# Shaping a nanobody against a fungal CipC-like protein

The target, a CipC-like antibiotic response protein from Dikarya: MGFFSSDHDVHRHEEAYNSAPKHEAHLSHELMGGAAAAYAAKKVFDKKAEDGKPVAHAGAYEALAGVAGAFIDREFETKGLDFIDKQKAKRHAEQLIKDEHERHGSEGRTHYERY

The starting nanobody: QVQLQESGGGLVQAGGSLRLSCAASGSISDILGMGWYRQAPGKQRELLASIFILDQTLYADSVKDRFTISRDNAKNTVYLQINSLKPEDTAVYYCNSFSPPEDEGTADYWGQGTQVTVSS

The two are predicted to dock like this:
Amino acid sequence: MGFFSSDHDVHRHEEAYNSAPKHEAHLSHELMGGAAAAYAAKKVFDKKAEDGKPVAHAGAYEALAGVAGAFIDREFETKGLDFIDKQKAKRHAEQLIKDEHERHGSEGRTHYERY
Amino acid sequence: QVQLQESGGGLVQAGGSLRLSCAASGSISDILGMGWYRQAPGKQRELLASIFILDQTLYADSVKDRFTISRDNAKNTVYLQINSLKPEDTAVYYCNSFSPPEDEGTADYWGQGTQVTVSS
């Protein structure tokens, strides 16, 4: 026990997912879904915005959904998450992405801004 | 690397309010979302609220009527407004952030915590 470097150390850890109160198991899949949607947005949009070309609205949903799904699959491969409903996490991420895609399209924008 | 610093805790009478702050520094452009947790002595740390870069929020049902999470992007700071405080809210309150994975899934960062003590 005598290590002092662990307080702020970066860890690949499922501690945040494990912290949902037991009577609120839905929080665990909502937390994962939110992280997945955020990750997809950054992966799809930050790269294009940094290259100076915005991401086109057409086709963005499929790219975002695919990246979010892959994120969730990797979380399940790398962490002990059998207490989380994987399909509900994916459904939640897809709904967040759908809402963002529809909001962007309804504003008449043809490209996404960097997040 | 992300560093998180909580502030705003203290001693408050039951029925009172506090606003907790969590300032993020370091690789802040990588942050996917941030959240607030608490841990009372002898209990497991529990999630209270989270906010993500797509502005989705989530709350534990036990606190959703009294706690509000918000974000100030210009200051890279997340807030937790905690109202109608009760003695059972006494705990250390922790800020957490999620960052993109490299090889092994999402990386977590945690602050040192800020003590909230509610007297009756």

The site is mostly helical. Target residues Leu27, Leu31, Gly34, Ala35, Ala38 and Tyr39 form a largely nonpolar strip, flanked by polar side chains such as His13, Glu15, Lys42, Arg74 and Glu75.

All structures and binding effects here are computed, and none has been measured. Numbering runs sequentially along each chain, without an antibody scheme, and every replacement is in the binder.

## Ser50 to Asp, Leu54 to Asn, Pro101 to Ile, Ala107 to Gln

Problem: Ser50 grazes target Leu31, Leu54 rests against target Ala37 and Ala41, Pro101 meets target Tyr39, Phe71 and Arg74, and Ala107 has no regular partner. What follows from replacing all four?

Solution: The predicted loss is large, so the starting nanobody remains the working design. The variant cannot be placed reliably. Polar groups may suit the nonpolar strip poorly, but no single replacement can be blamed.

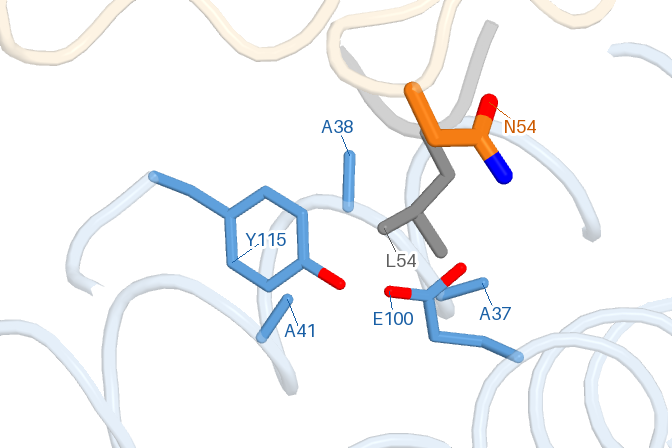
Leu54 to Asn on the earlier pose, with the old side chain gray, the new one orange, and target Ala37, Ala38, Ala41, Glu100 and Tyr115 blue. Only one of the repeated predictions is pictured each time, with dashes for its possible hydrogen bonds; the text goes by what most predictions agree on, which may be fewer bonds.

## Glu104 to Tyr

Problem: Glu104, in CDR3, only brushes target Thr78 and Lys79. How does an aromatic ring fare here?

Solution: It brings a large predicted loss and is dropped. No dependable pose emerges. The loop may need the charge or lack room for a ring, though such faint contacts settle neither idea.

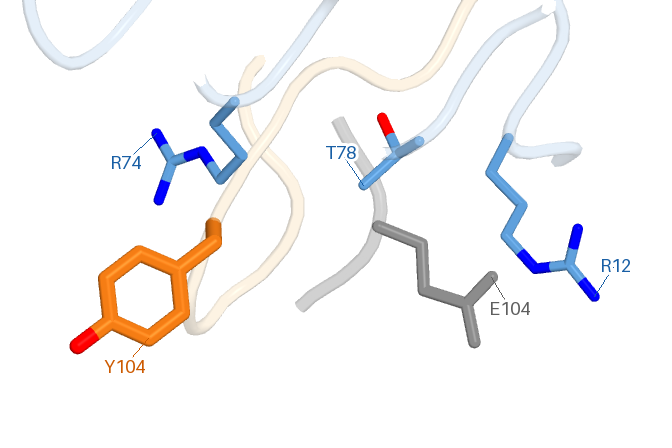
Glu104 to Tyr on the earlier pose, with target Arg12, Arg74 and Thr78.

## Asn96 to Asp

Problem: Asn96, at the base of CDR3, makes no lasting contact with the target. Does turning its amide into an acid matter?

Solution: Yes, the variant is discarded with a large predicted loss and an uncertain placement. Contacts do not explain this; a charge at the loop's base might disturb its shape.

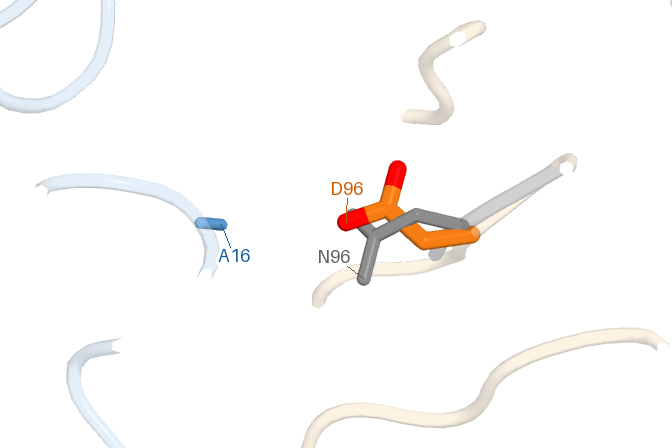
Asn96 to Asp on the earlier pose, with target Ala16.

## Leu58 to Phe, Pro101 to Gly, Gly105 to Val, Tyr109 to Asn

Problem: Leu58 lies against target Leu27, Glu30 and Leu31, and Pro101 against target Tyr39, Phe71 and Arg74. Gly105 skims target Glu75, Thr78 and Lys79, while Tyr109 lacks a stable partner. What do these replacements do together?

Solution: A large loss is predicted, and the working design stands. No clear pose forms. Added bulk at 58 or altered CDR3 flexibility could be responsible.

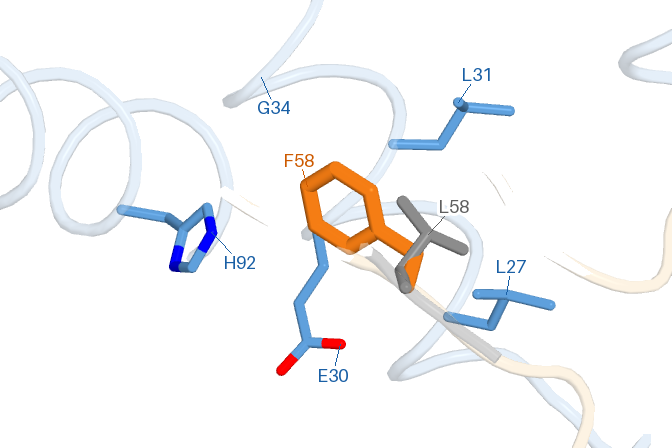
Leu58 to Phe, with target Leu27, Glu30, Leu31, Gly34 and His92.

## Phe98 to Ile, Gly105 to Thr, Thr106 to Ser, Asp108 to Asn

Problem: In CDR3, Phe98 contacts target Ala16, Tyr17 and Leu31, and Thr106 hydrogen-bonds to target Glu75. Gly105 skims target Glu75, Thr78 and Lys79, as Asp108 does target His13, Glu15 and Ala16. How does the revised loop compare?

Solution: It gives a predicted gain and becomes the working design. Ile98 meets target Leu31 and Ala35, while Thr105 stays peripheral. Ser106 hydrogen-bonds to target Glu75 and Lys79 and, through its backbone, His13. Asn108 and binder Tyr37 bond to the target backbone at His13 and Ala16, respectively. The richer network, and removing an acid near target Glu15, plausibly help, although the credit belongs to the set.

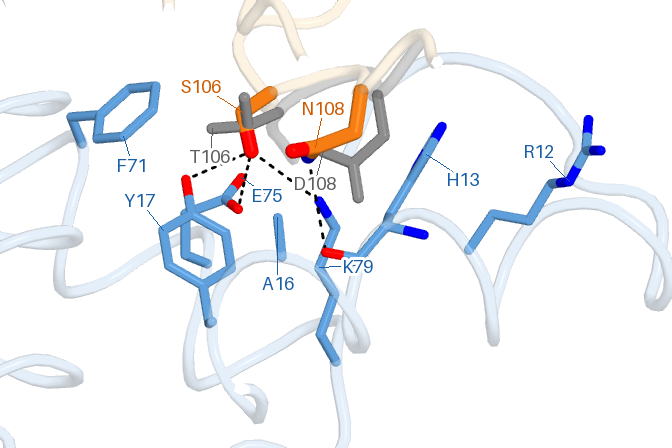
Thr106 to Ser and Asp108 to Asn, with target Arg12, His13, Ala16, Tyr17, Phe71, Glu75 and Lys79.

## Ile53 to Leu

Problem: Ile53, in CDR2, leans on target Ala38 and Lys42. What does moving its branch point do?

Solution: Predicted binding is about the same, and Ile53 stays. Leucine reaches the same partners, suggesting that either shape fits, although binder Ser106 and Asn108 lose some contacts.

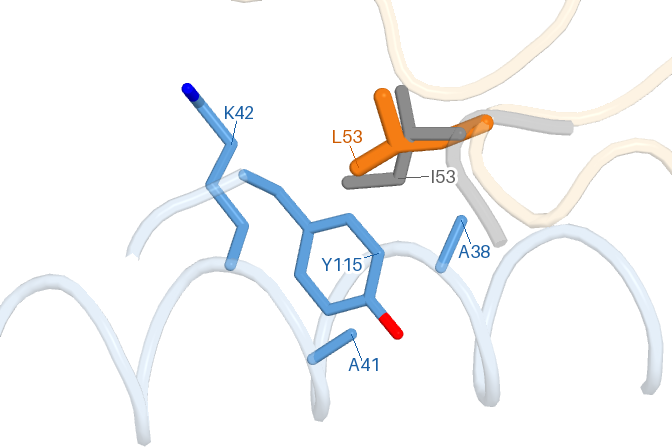
Ile53 to Leu, with target Ala38, Ala41, Lys42 and Tyr115.

## Glu104 to Asp

Problem: Glu104 now forms a salt bridge with target Arg74. What happens with a shorter acid?

Solution: The prediction hardly moves, so Glu104 is retained. Asp104 trades the bridge for a backbone hydrogen bond to target Thr78, and binder Thr105 and Ser106 settle against target Thr78 and Phe71. These contacts may compensate.

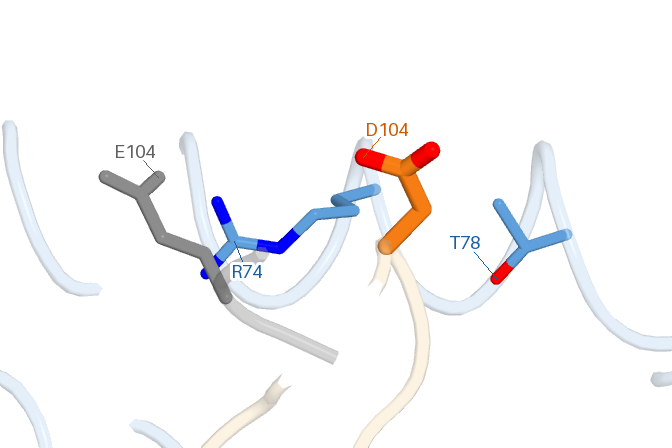
Glu104 to Asp, the old binder laid onto the new pose, with target Arg74 and Thr78.

## Phe52 to Tyr, Leu58 to Val, Pro101 to Ser, Asp103 to Glu

Problem: Phe52 covers target Leu31, Gly34 and Ala35, and Leu58 covers target Leu27, Glu30 and Leu31. Pro101 now has no consistent partner, and Asp103 grazes target Arg74. What is the combined effect?

Solution: A large predicted loss, with no trustworthy pose, rules the variant out. The CDR2 replacements are plausible causes, adding a hydroxyl and shortening a side chain over the nonpolar strip, but neither is isolated.

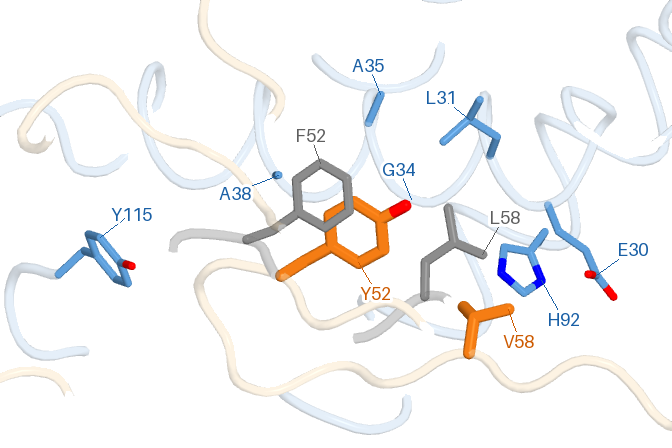
Phe52 to Tyr and Leu58 to Val, with target Glu30, Leu31, Gly34, Ala35, Ala38, His92 and Tyr115.

## Ile53 to Val, Asp55 to Ile, Asn96 to Phe, Asp103 to Gln

Problem: Ile53 touches target Ala38 and Lys42, Asp55 has no firm contact, and Asn96 and Asp103 brush target Ala16 and Arg74, respectively. How does this more hydrophobic variant do?

Solution: It shows a predicted loss and is set aside. In a different pose, Ile55 reaches target Ala37 and Leu96, and Phe96 target Leu31. Val53 loses target Ala38, while Gln103 remains marginal. The new nonpolar contacts apparently do not repay the rearrangement.

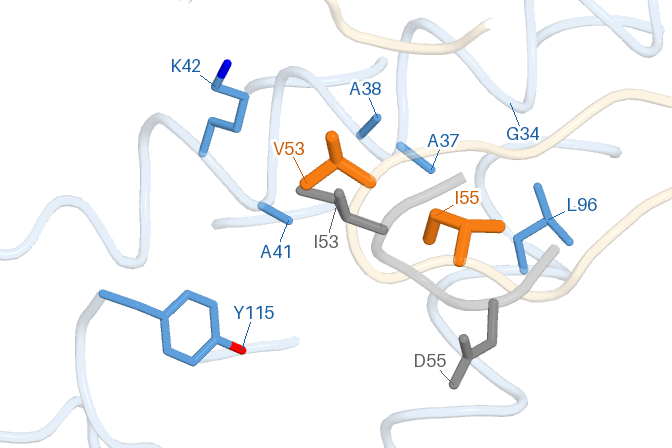
Ile53 to Val and Asp55 to Ile, with target Gly34, Ala37, Ala38, Ala41, Lys42, Leu96 and Tyr115.

## Leu58 to Phe

Problem: Leu58, in CDR2, sits against target Leu27, Glu30 and Leu31. What does phenylalanine do on its own?

Solution: This replacement alone causes a large predicted loss, and Leu58 stays. Again the pose is unresolved. Since the variant carrying valine also lost, the spot probably favors leucine's particular size and shape.

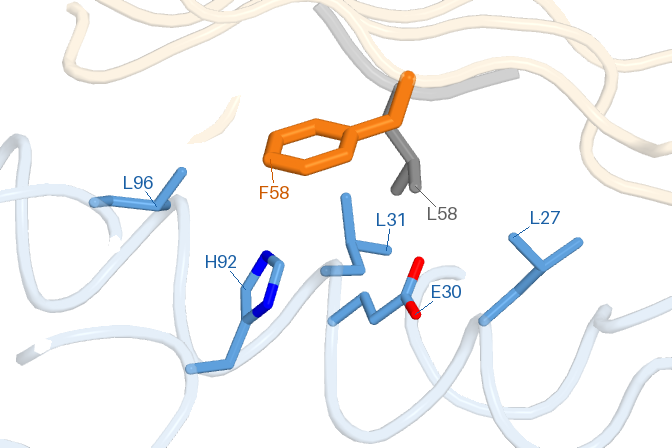
Leu58 to Phe on the earlier pose, with target Leu27, Glu30, Leu31, His92 and Leu96.

## Ile98 to Val

Problem: Ile98 links CDR3 to target Leu31 and Ala35. What comes of trimming one carbon?

Solution: A loss is predicted, so isoleucine is kept. The pose shifts, Val98 merely grazes target Phe4, and binder Tyr37 leaves target Ala16 and Ser19 for Gly2. Isoleucine's reach seems to help seat the nanobody.

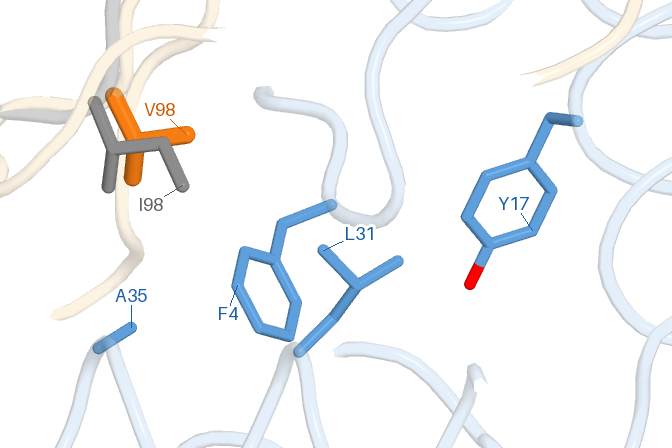
Ile98 to Val, with target Phe4, Tyr17, Leu31 and Ala35.

## Tyr59 to Lys

Problem: Tyr59, in CDR2, makes only glancing contact with target Leu27. Does a positive charge alter things?

Solution: The predicted effect is neutral, and the working design is unchanged. Lysine touches target Leu27 just as lightly, so this side chain probably contributes little.

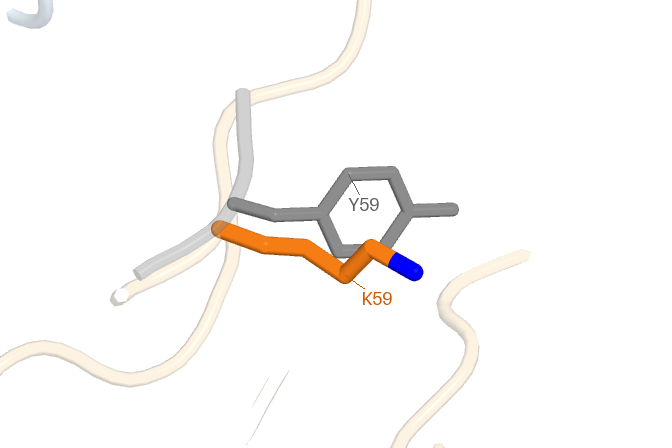
Tyr59 to Lys, with no target residue near enough to draw.

## Asp103 to Gly

Problem: Asp103, in CDR3, lightly touches target Arg74. What if its side chain is removed?

Solution: Neither gain nor loss is predicted, and Asp103 remains. Glycine has no persistent partner. Binder Thr105 gains a hydrogen bond to target Glu75 while those from Tyr37 to target Ala16 and Ser106 to target His13 disappear, perhaps an even trade.

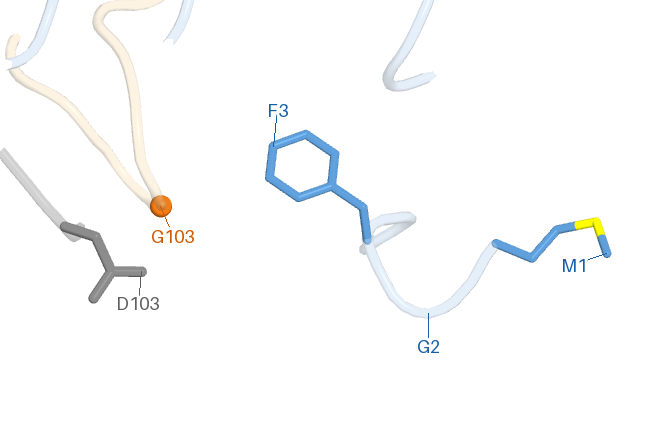
Asp103 to Gly, with target Met1, Gly2 and Phe3.

## Ser29 to Ala

Problem: Ser29, in CDR1, hydrogen-bonds through its backbone to target Lys42. How does alanine compare?

Solution: Predicted binding holds level, and serine stays. Alanine makes the same bond, presumably because it needs no hydroxyl to do so.

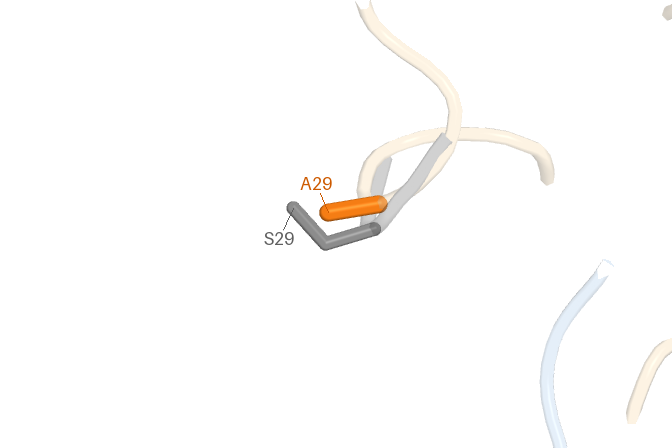
Ser29 to Ala, with no target residue within drawing range.

## Ser50 to Thr, Phe52 to Tyr, Leu54 to Phe, Asp55 to Arg

Problem: Ser50 grazes target Leu31, Phe52 covers target Leu31, Gly34 and Ala35, Leu54 meets target Ala37 and Ala41, and Asp55 has no regular partner. How does a bulkier CDR2 fare?

Solution: It suffers a large predicted loss and is not kept. Thr50 presses against target Leu31, Tyr52 hydrogen-bonds to that residue's backbone, and Phe54 extends to target Ile97, Glu100 and Tyr115. However, Arg55 approaches target Arg103, and binder Ile98 loses target Leu31. Charge repulsion and disturbed packing may outweigh the additions.

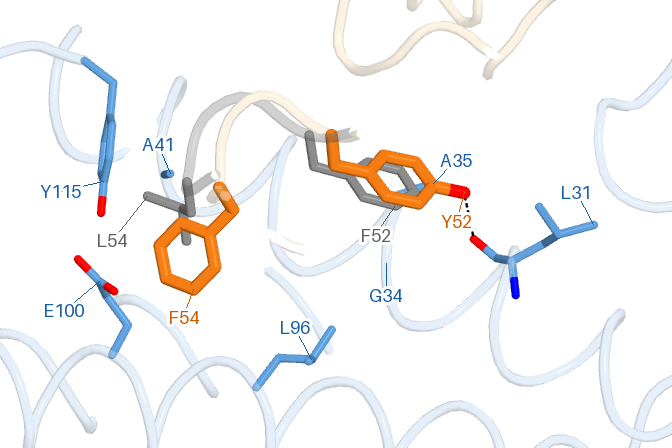
Leu54 to Phe and Phe52 to Tyr, with target Leu31, Gly34, Ala35, Ala41, Leu96, Glu100 and Tyr115.

## Leu32 to Tyr

Problem: Leu32, in CDR1, nestles against target Ala38 and Tyr39. What does a larger, aromatic side chain bring?

Solution: The result is a large predicted loss, leaving Leu32 in place. Tyrosine adds target Lys42, but binder Leu54 loses target Ala41, Ile98 loses target Leu31, and Tyr37 loses its bond to target Ala16. The ring may wedge the surfaces apart.

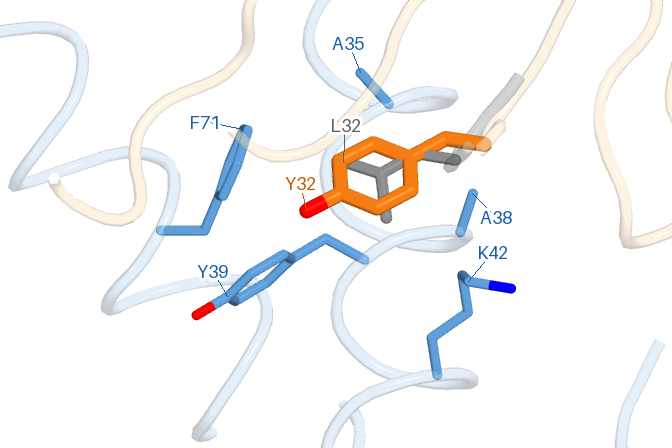
Leu32 to Tyr, with target Ala35, Ala38, Tyr39, Lys42 and Phe71.

## Leu54 to Tyr

Problem: Leu54, in CDR2, rests on target Ala37 and Ala41. How does the same exchange play out here?

Solution: Little changes in predicted binding, and leucine is retained. Tyrosine keeps target Ala41 and swaps Ala37 for Tyr115, suggesting that this position has room for a ring.

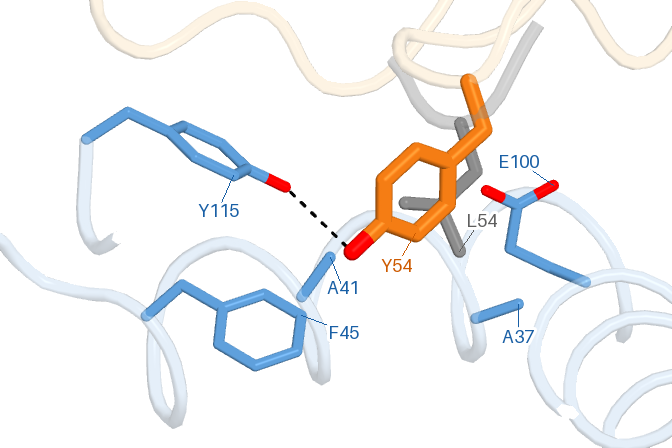
Leu54 to Tyr, with target Ala37, Ala41, Phe45, Glu100 and Tyr115.

## Pro100 to Ala

Problem: Pro100, in CDR3, lies against target Tyr39. What follows when its backbone-constraining ring goes?

Solution: A predicted gain makes this variant the working design. Ala100 still touches target Tyr39. Binder Glu102 gains a salt bridge with target Lys43, Asp103 a backbone hydrogen bond to target Tyr39, and Leu32 a contact with target Ala35, which Ile98 gives up. Binder Tyr37 loses its bond to target Ala16. A freer backbone probably lets the loop fit more closely.

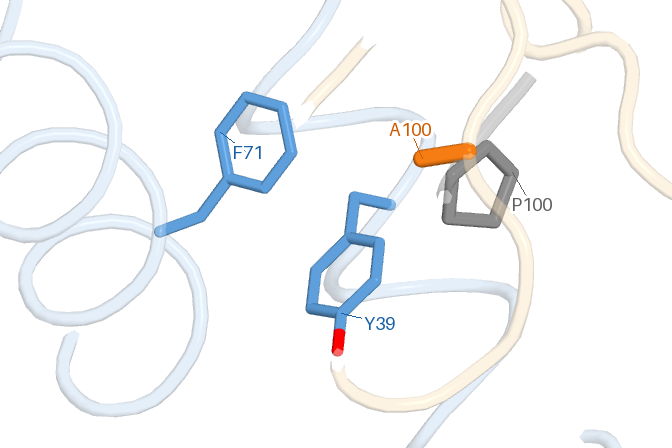
Pro100 to Ala, with target Tyr39 and Phe71.

## What this target wants from a binder

The best design carries Phe98 to Ile, Pro100 to Ala, Gly105 to Thr, Thr106 to Ser and Asp108 to Asn. It shows a large predicted gain over the start, with a confidently modelled interface.

Its sequence: QVQLQESGGGLVQAGGSLRLSCAASGSISDILGMGWYRQAPGKQRELLASIFILDQTLYADSVKDRFTISRDNAKNTVYLQINSLKPEDTAVYYCNSISAPEDETSANYWGQGTQVTVSS

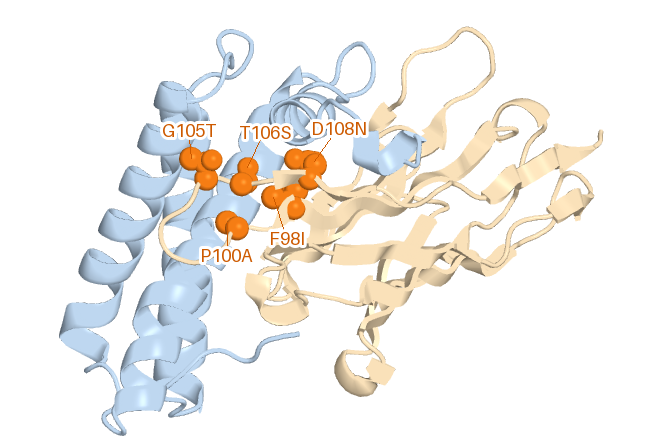
The final complex, with the target pale blue, the binder pale orange and side chains that differ from the start as orange spheres.

The predictions favor closely fitted nonpolar side chains over the target's helical strip: binder Leu32, Phe52, Leu58 and Ile98, with isoleucine or leucine at 53 and leucine or tyrosine at 54. Framework residues Tyr37, Leu47 and Trp110, never varied, support the interface around target Ala16 and Ser19.

In CDR3, they favor alanine over proline at 100 and polar groups along the rim. Binder Glu102 and Asp103 pair with target Lys43, Ser106 bonds to target Tyr17 and Glu75, and Asn108 to the backbone of target His13. Either acid serves at 104.

The models argue against tyrosine at 32 or 104, phenylalanine at 58, aspartate at 96 and valine at 98. Extra local contact is a poor guide to predicted binding when it unseats the rest of the interface.